Engineer: What surface of the target does the binder cover?

Analyst: A helix and neighbouring strands of a PepSY domain-containing protein from Pseudoalteromonas, where lysines and arginines surround hydrophobic side chains. Every structure and outcome here is computed, not measured.

Engineer: The target sequence is: MRLSVCFLLFTCLTCTQVLGQTPKGEPISKKQAVELALAECQGRTLKITEQSDDYIVRILRDDGRVVDIRVDKKNGTVKKD

The starting antibody Fv is: VH: QVQLVQSGAEVKKPGSSVKVSCKASGGIFDEYYYSWVRQAPGQGLEWMGWILPLLDETNYAQKFQGRVIITADESSNTAYMELNSLKSEDTAVYYCAKIEHSFEYTGNNRYATLKLIWGQGTMVTVSS VL: DIVLTQTPLSLPVSLGDQASISCRSSQSLLYSDGNNQLHWYLQKPGQSPKLLIYKASNRASGVPDRFSGSGSGTDFTLKISRVEAEDLGVYFCSQVNTSFTPTFGAGTKLELK

Predicted starting complex, target first:
């Protein structure tokens, strides 16, 4: 069931987001976690740490700041710390 | 502490290839960037490229694009640099270097400092 | 690419002299936290480079206090207040940018007269 697609408008056309679900039910890989984290916070991956339920993607921004982005292993939900 | 141990010295003929290994110990291999830097006799340091093993992502200096291949083997914690079509000008010590990071806080923000940890170097001599 | 220009390329000294080495960057290395991301390495004969000074002015562990670094933005200086025989070798300034691409100065050979 899809609810609300009110945010397609910014980008252009092709994207329909399904929040809170993965397409396959398969766990998120480290590479997928990096892709999701970089979509949230632009920069370059400095480190990835695997925890029991999450990946922690450490991103170095162009200004030298470091941000950790948490990505849920099961569904790819992204949280900013 | 992480240590980087490189393969031994090599003597090569022009037109051939060399593959230098860099074994990392201490820490999780695939989560770090590994750089290759060479130094011709009496000359400065020249960056060749890096690999992030976790993503199998590489970046090569333009001078070496098409001649250098950097790879990693996660099962042995070893990075490799292969340089093809060797010329006498490629005679150099080849270093692997891990990009190490540390953090400092300024207010609520963390800022990274990036430094290099060096292997012992591998002399490659290219002569007829 | 960030270009680092060192002067001089050769620095002959007598033991006990003060030595001064300059590094100029083509771009500012001053980050928004107020730190300069410029590092100094010493390469002794037959050895790999070893970290000497980080963030322009901080001595690495085990580095004697006769070594000092200074400067900001694009202009940096390494000073040795009293050169000892163990200080001979080649000094490099270096930076690693946020794309993890290191660049190096050409080096300054500190050698006896």
């Amino acid at each position: 069931m899809r609810l609300s697609v009110c945010f397609l408008l910014f980008t252009c056309l092709t994207c329909t987001q399904v929040l809170g679900q993965t397409p396959k039910g398969e766990p998120i890989s480290k590479k997928q976690a990096v892709e999701l984290a970089l979509a949230e916070c632009q920069g370059r991956t400095l480190k990835i740490t695997e925890q029991s339920d999450d990946y922690i993607v450490r991103i170095l921004r162009d200004d030298g700041r470091v941000v950790d982005i948490r990505v849920d292993k099961k569904n790819g939900t992204v949280k900013k710390d | 502490q992480v240590q980087l141990v490189q393969s031994g010295a090599e003597v090569k003929k022009p037109g051939s290839s060399v593959k230098v290994s860099c074994k990392a110990s201490g820490g999780i291999f695939d989560e770090y960037y590994y750089s290759w830097v060479r130094q011709a006799p009496g000359q400065g340091l020249e960056w060749m490229g890096w690999i992030l093993p976790l993503l199998d992502e590489t970046n090569y200096a333009q001078k070496f694009q098409g001649r250098v291949i950097i790879t990693a083997d996660e099962s042995s914690n070893t990075a490799y640099m292969e340089l093809n079509s060797l010329k006498s000008e490629d005679t150099a010590v080849y270093y692997c270097a891990k990009i190490e990071h540390s953090f400092e806080y300024t207010g609520n923000n963390r800022y990274a400092t990036l430094k290099l940890i060096w292997g012992q170097g591998t002399m490659v001599t290219v002569s007829s | 690419d960030i270009v680092l220009t060192q002067t001089p390329l050769s620095l002959p000294v007598s033991l006990g002299d003060q030595a001064s080495i300059s590094c100029r960057s083509s771009q500012s290395l001053l980050y928004s936290d107020g730190n300069n991301q410029l590092h100094w390495y010493l390469q002794k004969p037959g050895q790999s480079p070893k970290l000497l000074i980080y963030k322009a002015s901080n001595r690495a562990s085990g580095v004697p206090d006769r070594f000092s670094g200074s400067g900001s933005g694009t202009d940096f200086t390494l000073k040795i207040s009293r050169v000892e025989a163990e200080d001979l070798g080649v000094y490099f300034c270096s930076q690693v940018n946020t794309s993890f691409t290191p660049t190096f100065g050409a080096g300054t050979k500190l050698e006896l007269k």

Numbering is sequential along each chain. HC and LC mark the binder's heavy and light chains; unmarked residues are the target's.

The first trial changes HC A to E at position 112 and LC F to Q at position 100. The alanine makes a backbone hydrogen bond with G64; the phenylalanine rests against R44, L46 and L60. Does this help or harm?

Analyst: It harms predicted binding greatly, leaving no reliable pose. Polar side chains may suit this leucine patch poorly, though neither edit is isolated.

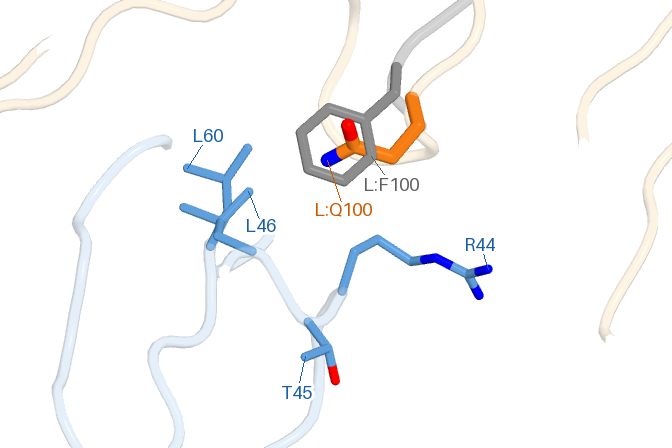
LC F to Q at position 100 near R44, L46 and L60, with the old side chain gray, the new orange and target residues blue. In every panel, a dashed line is a polar contact in that particular model; a bond that most other predictions lack is treated as absent in the text.

Engineer: How do HC N to G at position 109 and LC S to N at position 99 alter the interaction? The old residues lie against R65 and graze R44, respectively.

Analyst: The modelled interaction is enhanced, making this the best design so far. HC G109 only brushes R65, but HC N108 gains a backbone hydrogen bond to it, and LC N99 hydrogen-bonds to R44. Glycine's flexibility or asparagine's longer reach could be responsible.

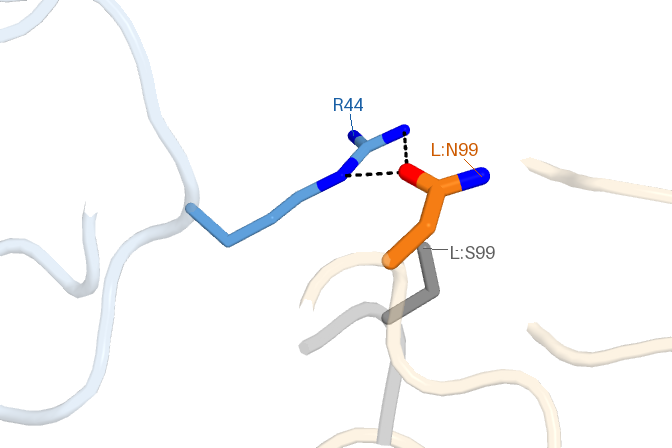
LC S to N at position 99, with R44.

Engineer: Against that design, does binding improve with HC E to T at position 31 and HC L to F at position 114? The glutamate pairs with K30 and contacts I48; the leucine meets L60.

Analyst: No, predicted binding declines. HC F114 still meets L60 and LC S32 gains a hydrogen bond to D63's backbone, but HC T31 only skims L46 and I48. The lost salt bridge is a plausible cause, though the bulkier ring may contribute.

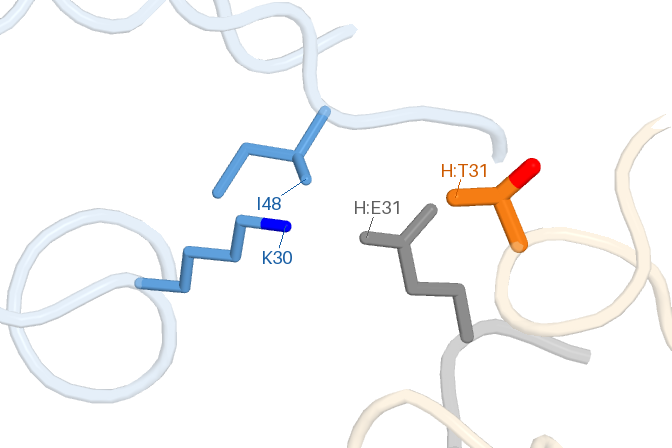
HC E to T at position 31, with K30 and I48.

Engineer: What's the likely effect of HC L to K at position 55, a contact for K31 and V34, with LC F to E at position 100, covering R44, L46 and L60?

Analyst: Likely a large loss in binding, with no dependable pose. Both edits put charge against hydrophobic surface, and the lysine may also repel K31.

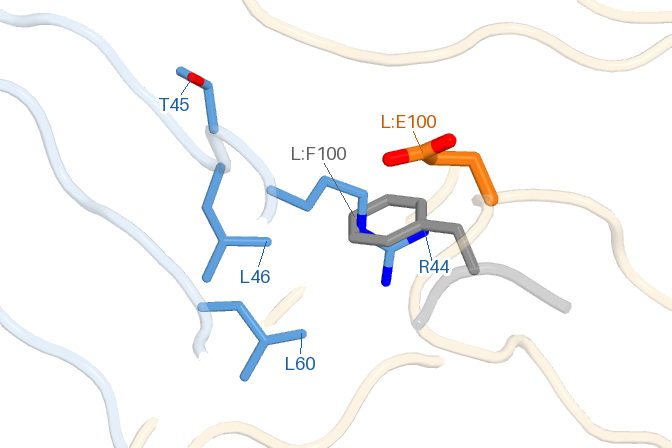
LC F to E at position 100, with R44, L46 and L60.

Engineer: Does HC Y to F at position 111 cost anything? The tyrosine lies on G64 and R65, hydrogen-bonding to the latter.

Analyst: No cost; predicted binding holds, and the tyrosine stays. Phenylalanine keeps both packing contacts, so the hydrogen bond seems dispensable.

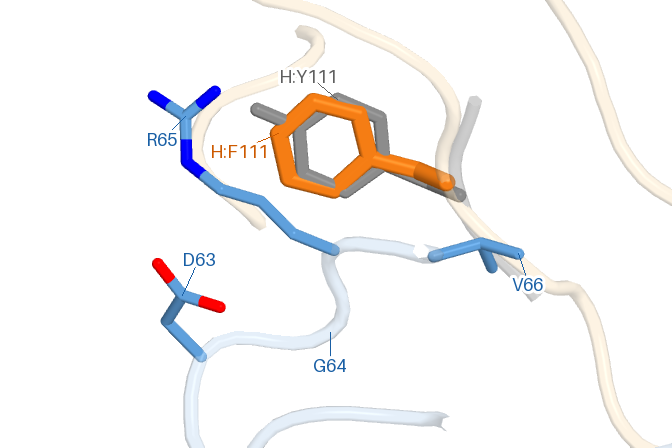
HC Y to F at position 111, with G64 and R65.

Engineer: Is binding lower or higher after HC N to R at position 108, which has that backbone hydrogen bond to R65?

Analyst: Essentially the same in the prediction, so the edit is dropped. Arginine just grazes R65, suggesting that bond adds little.

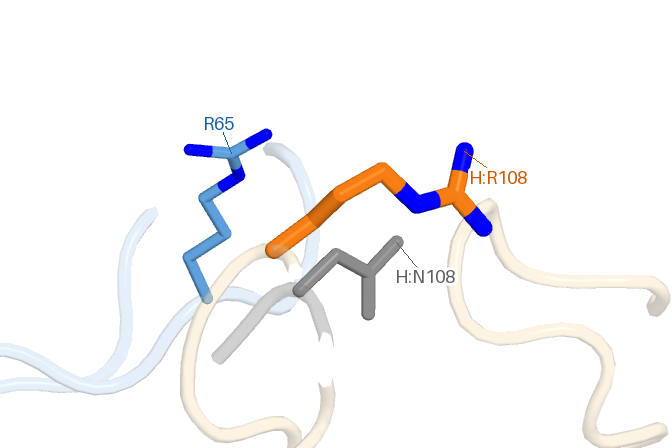
HC N to R at position 108, with R65.

Engineer: Does HC L to F at position 52 help or harm? The leucine has no steady target contact.

Analyst: It helps predicted binding, giving a new best design so far. The ring settles against T45, probably filling space that leucine leaves open.

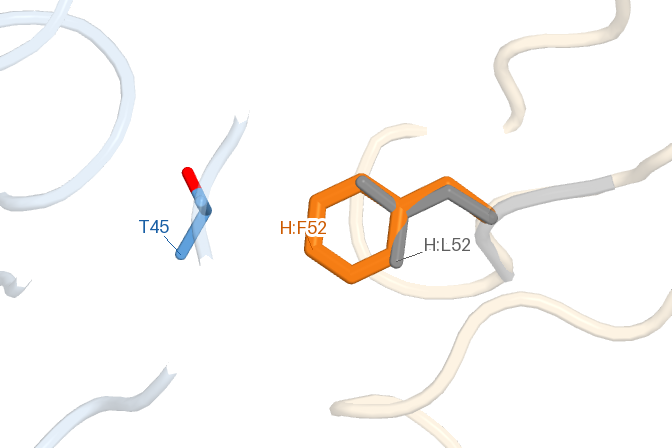
HC L to F at position 52, with T45.

Engineer: How does HC P in place of the salt bridge to R44, that is, E to P at position 57, alter the interaction?

Analyst: The computed interaction is sharply diminished. Proline makes no steady contact, HC Y33 and HC W50 lose R44, and HC E31 loses I48, although LC Y31 picks up D63. The charge pair may hold R44 in place, or proline may distort the loop.

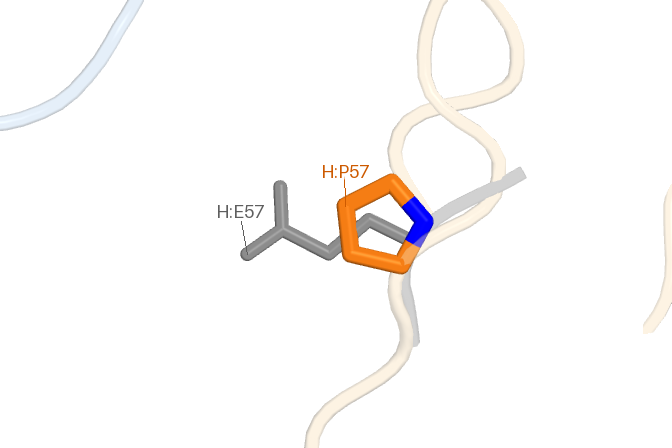
HC E to P at position 57, with the old binder overlaid on the new pose and no target residue near enough to draw.

Engineer: Does HC Y to E at position 105, which lacks a steady contact, improve on the best design so far?

Analyst: No, predicted binding is on a par, and the edit is left out. Glutamate finds no lasting partner either, so adding negative charge seems insufficient by itself.

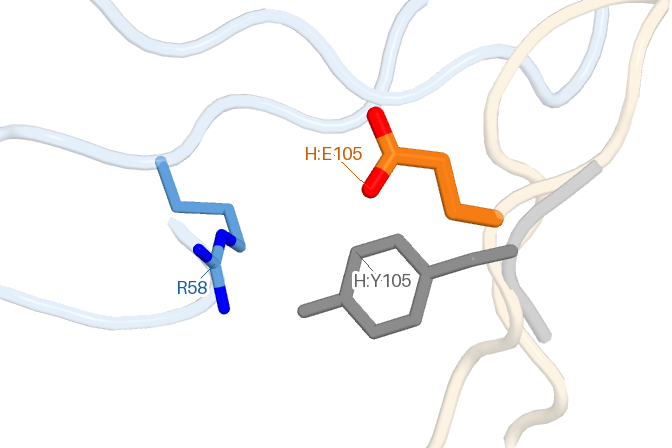
HC Y to E at position 105, with R58.

Engineer: What's the likely effect of HC A to T at position 112? Here the alanine lightly touches L46, L60, G64 and V66.

Analyst: Likely no real change, so alanine remains. Threonine packs against L46 and L60, but HC Y111 loses its contacts with G64 and R65, perhaps cancelling the gain.

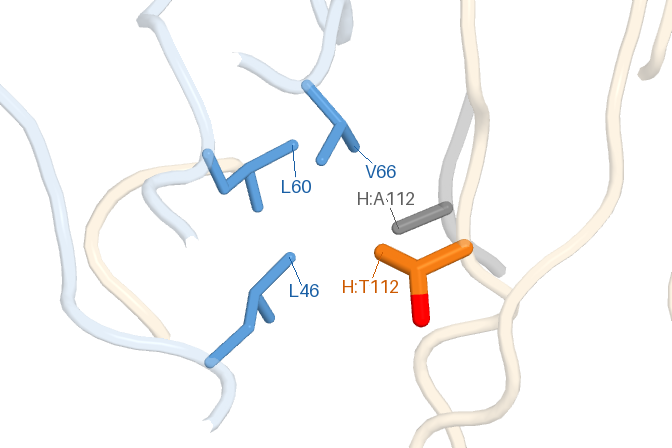
HC A to T at position 112, with L46, L60 and V66.

Engineer: Does HC R to K at position 110 cost anything? The arginine packs against V66, shares a backbone hydrogen bond with it, pairs with D68 and sits near the like-charged R58.

Analyst: No, modelled binding holds, and arginine stays. Lysine reproduces all of that, so either long, positive side chain appears to serve.

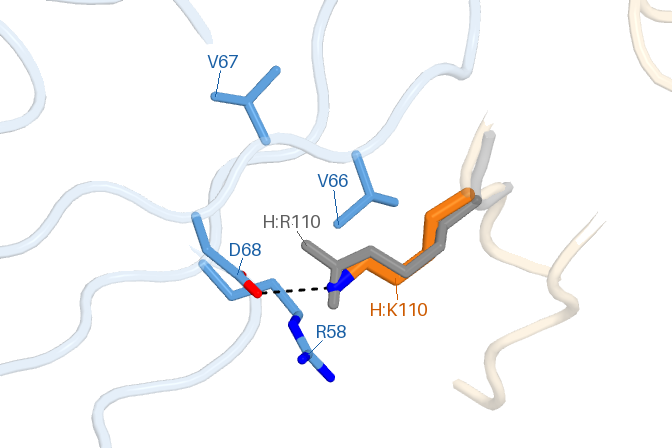
HC R to K at position 110, with R58, V66 and D68.

Engineer: Is binding lower or higher after HC I to Y at position 99 and HC N to G at position 108? The isoleucine has no steady contact; the asparagine has its backbone bond to R65.

Analyst: Higher, as predicted, and this becomes the best design so far. HC Y99 makes no steady contact and HC G108 hardly reaches R65, while HC Y33 gains packing on T45. The edited residues' contacts don't explain the gain; the loops may settle differently.

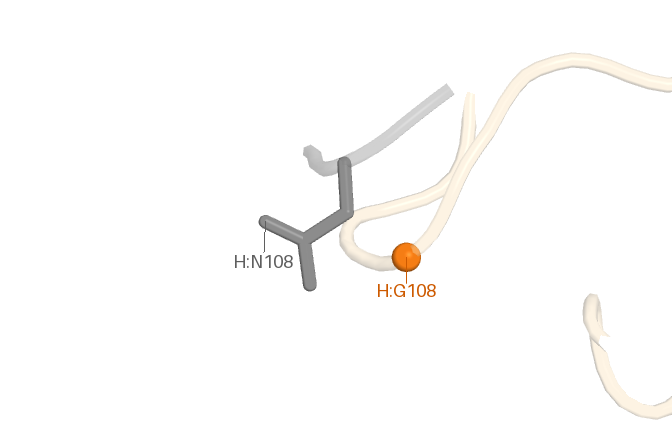
HC N to G at position 108, with no target residue near enough to draw.

Engineer: Do HC Y to L at position 33 and HC F to A at position 103 help or harm? The tyrosine covers R44 and T45 and hydrogen-bonds to T45's backbone; the phenylalanine covers R58 and V66.

Analyst: They harm predicted binding. HC L33 only brushes T45 and L46, and HC A103 keeps just V66. HC D30 and HC E31 lose contacts with K30, while HC F52, HC L54 and HC L55 gain others. Removing both rings seems to shift the fit.

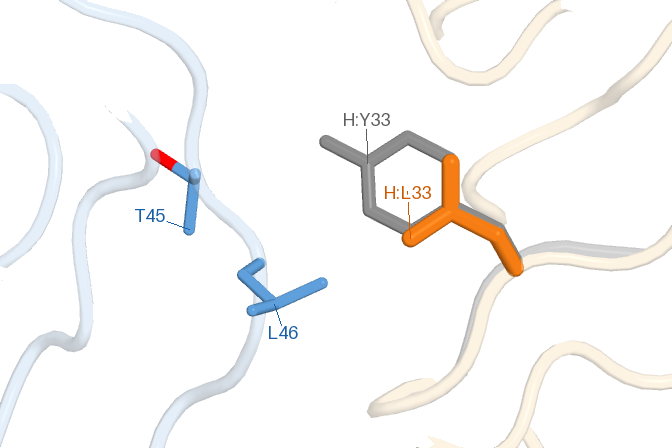
HC Y to L at position 33, with T45 and L46 and the old binder overlaid on the new pose.

Engineer: How does HC Y to F at position 33 alter the interaction alongside LC T to V at position 98? The tyrosine has those same contacts; the threonine meets L60 and D62, hydrogen-bonding to D62's backbone.

Analyst: The predicted interaction is greatly diminished. LC V98 keeps its packing, but HC F33 barely reaches R44 and T45, and both hydrogen bonds vanish. HC E31 also loses packing on K30, and LC F100 on L60. Each edit removes a hydroxyl, so one or both probably anchor the pose.

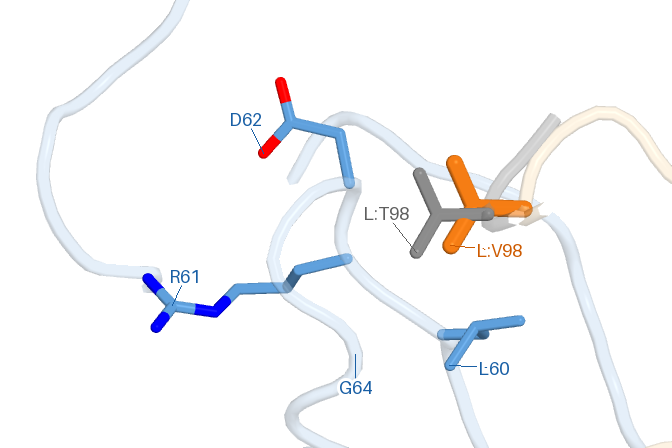
LC T to V at position 98, with L60 and D62.

Engineer: Does HC G to L at position 108, where glycine grazes R65, improve on the best design so far?

Analyst: No, computed binding is on a par, so glycine stays. The backbone bond to R65 returns and HC F103 gains L46, yet this position seems tolerant of very different side chains.

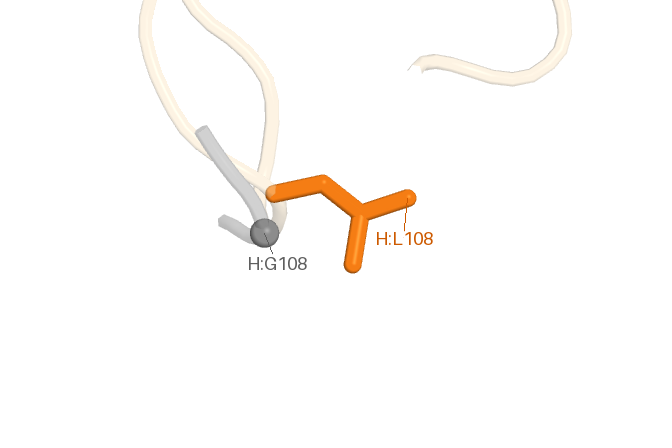
HC G to L at position 108, with no target residue near enough to draw.

Engineer: Which design is best overall?

Analyst: The one carrying LC N99 and HC F52, Y99, G108 and G109. Its modelled interface is confident, and its predicted binding is far better than the start's.

Its sequence is: VH: QVQLVQSGAEVKKPGSSVKVSCKASGGIFDEYYYSWVRQAPGQGLEWMGWIFPLLDETNYAQKFQGRVIITADESSNTAYMELNSLKSEDTAVYYCAKYEHSFEYTGGGRYATLKLIWGQGTMVTVSS VL: DIVLTQTPLSLPVSLGDQASISCRSSQSLLYSDGNNQLHWYLQKPGQSPKLLIYKASNRASGVPDRFSGSGSGTDFTLKISRVEAEDLGVYFCSQVNTNFTPTFGAGTKLELK

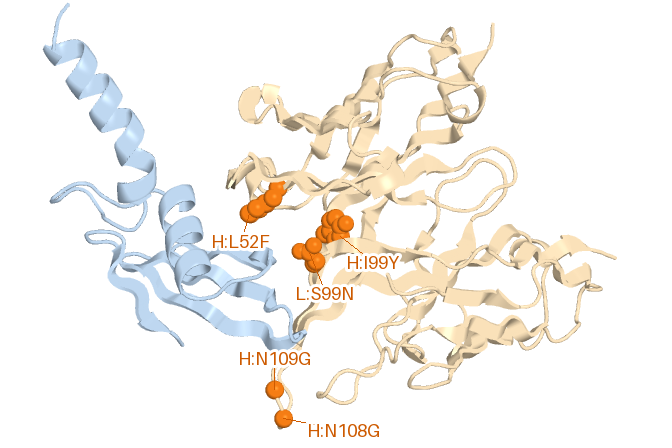
The whole final complex, target pale blue and binder pale orange, with changed side chains as orange spheres.

Engineer: So what does this target want from a binder?

Analyst: The predictions favor acids facing its positive residues, HC E57 at R44 and HC D30 and HC E31 at K30, with an amide at LC N99 also bonding to R44. They favor hydrophobic cover from HC F52 on T45, HC L55 on V34, HC F103 on V66 and LC F100 on L46 and L60, plus hydroxyl-bearing HC Y33 and LC T98 beside target backbone.

HC positions 105, 108, 110 and 111 tolerate the replacements tried. Avoid proline at HC position 57 and, judging from paired edits only, charged or polar replacements on the hydrophobic patches, shrinking the contacting rings, or removing both hydroxyls.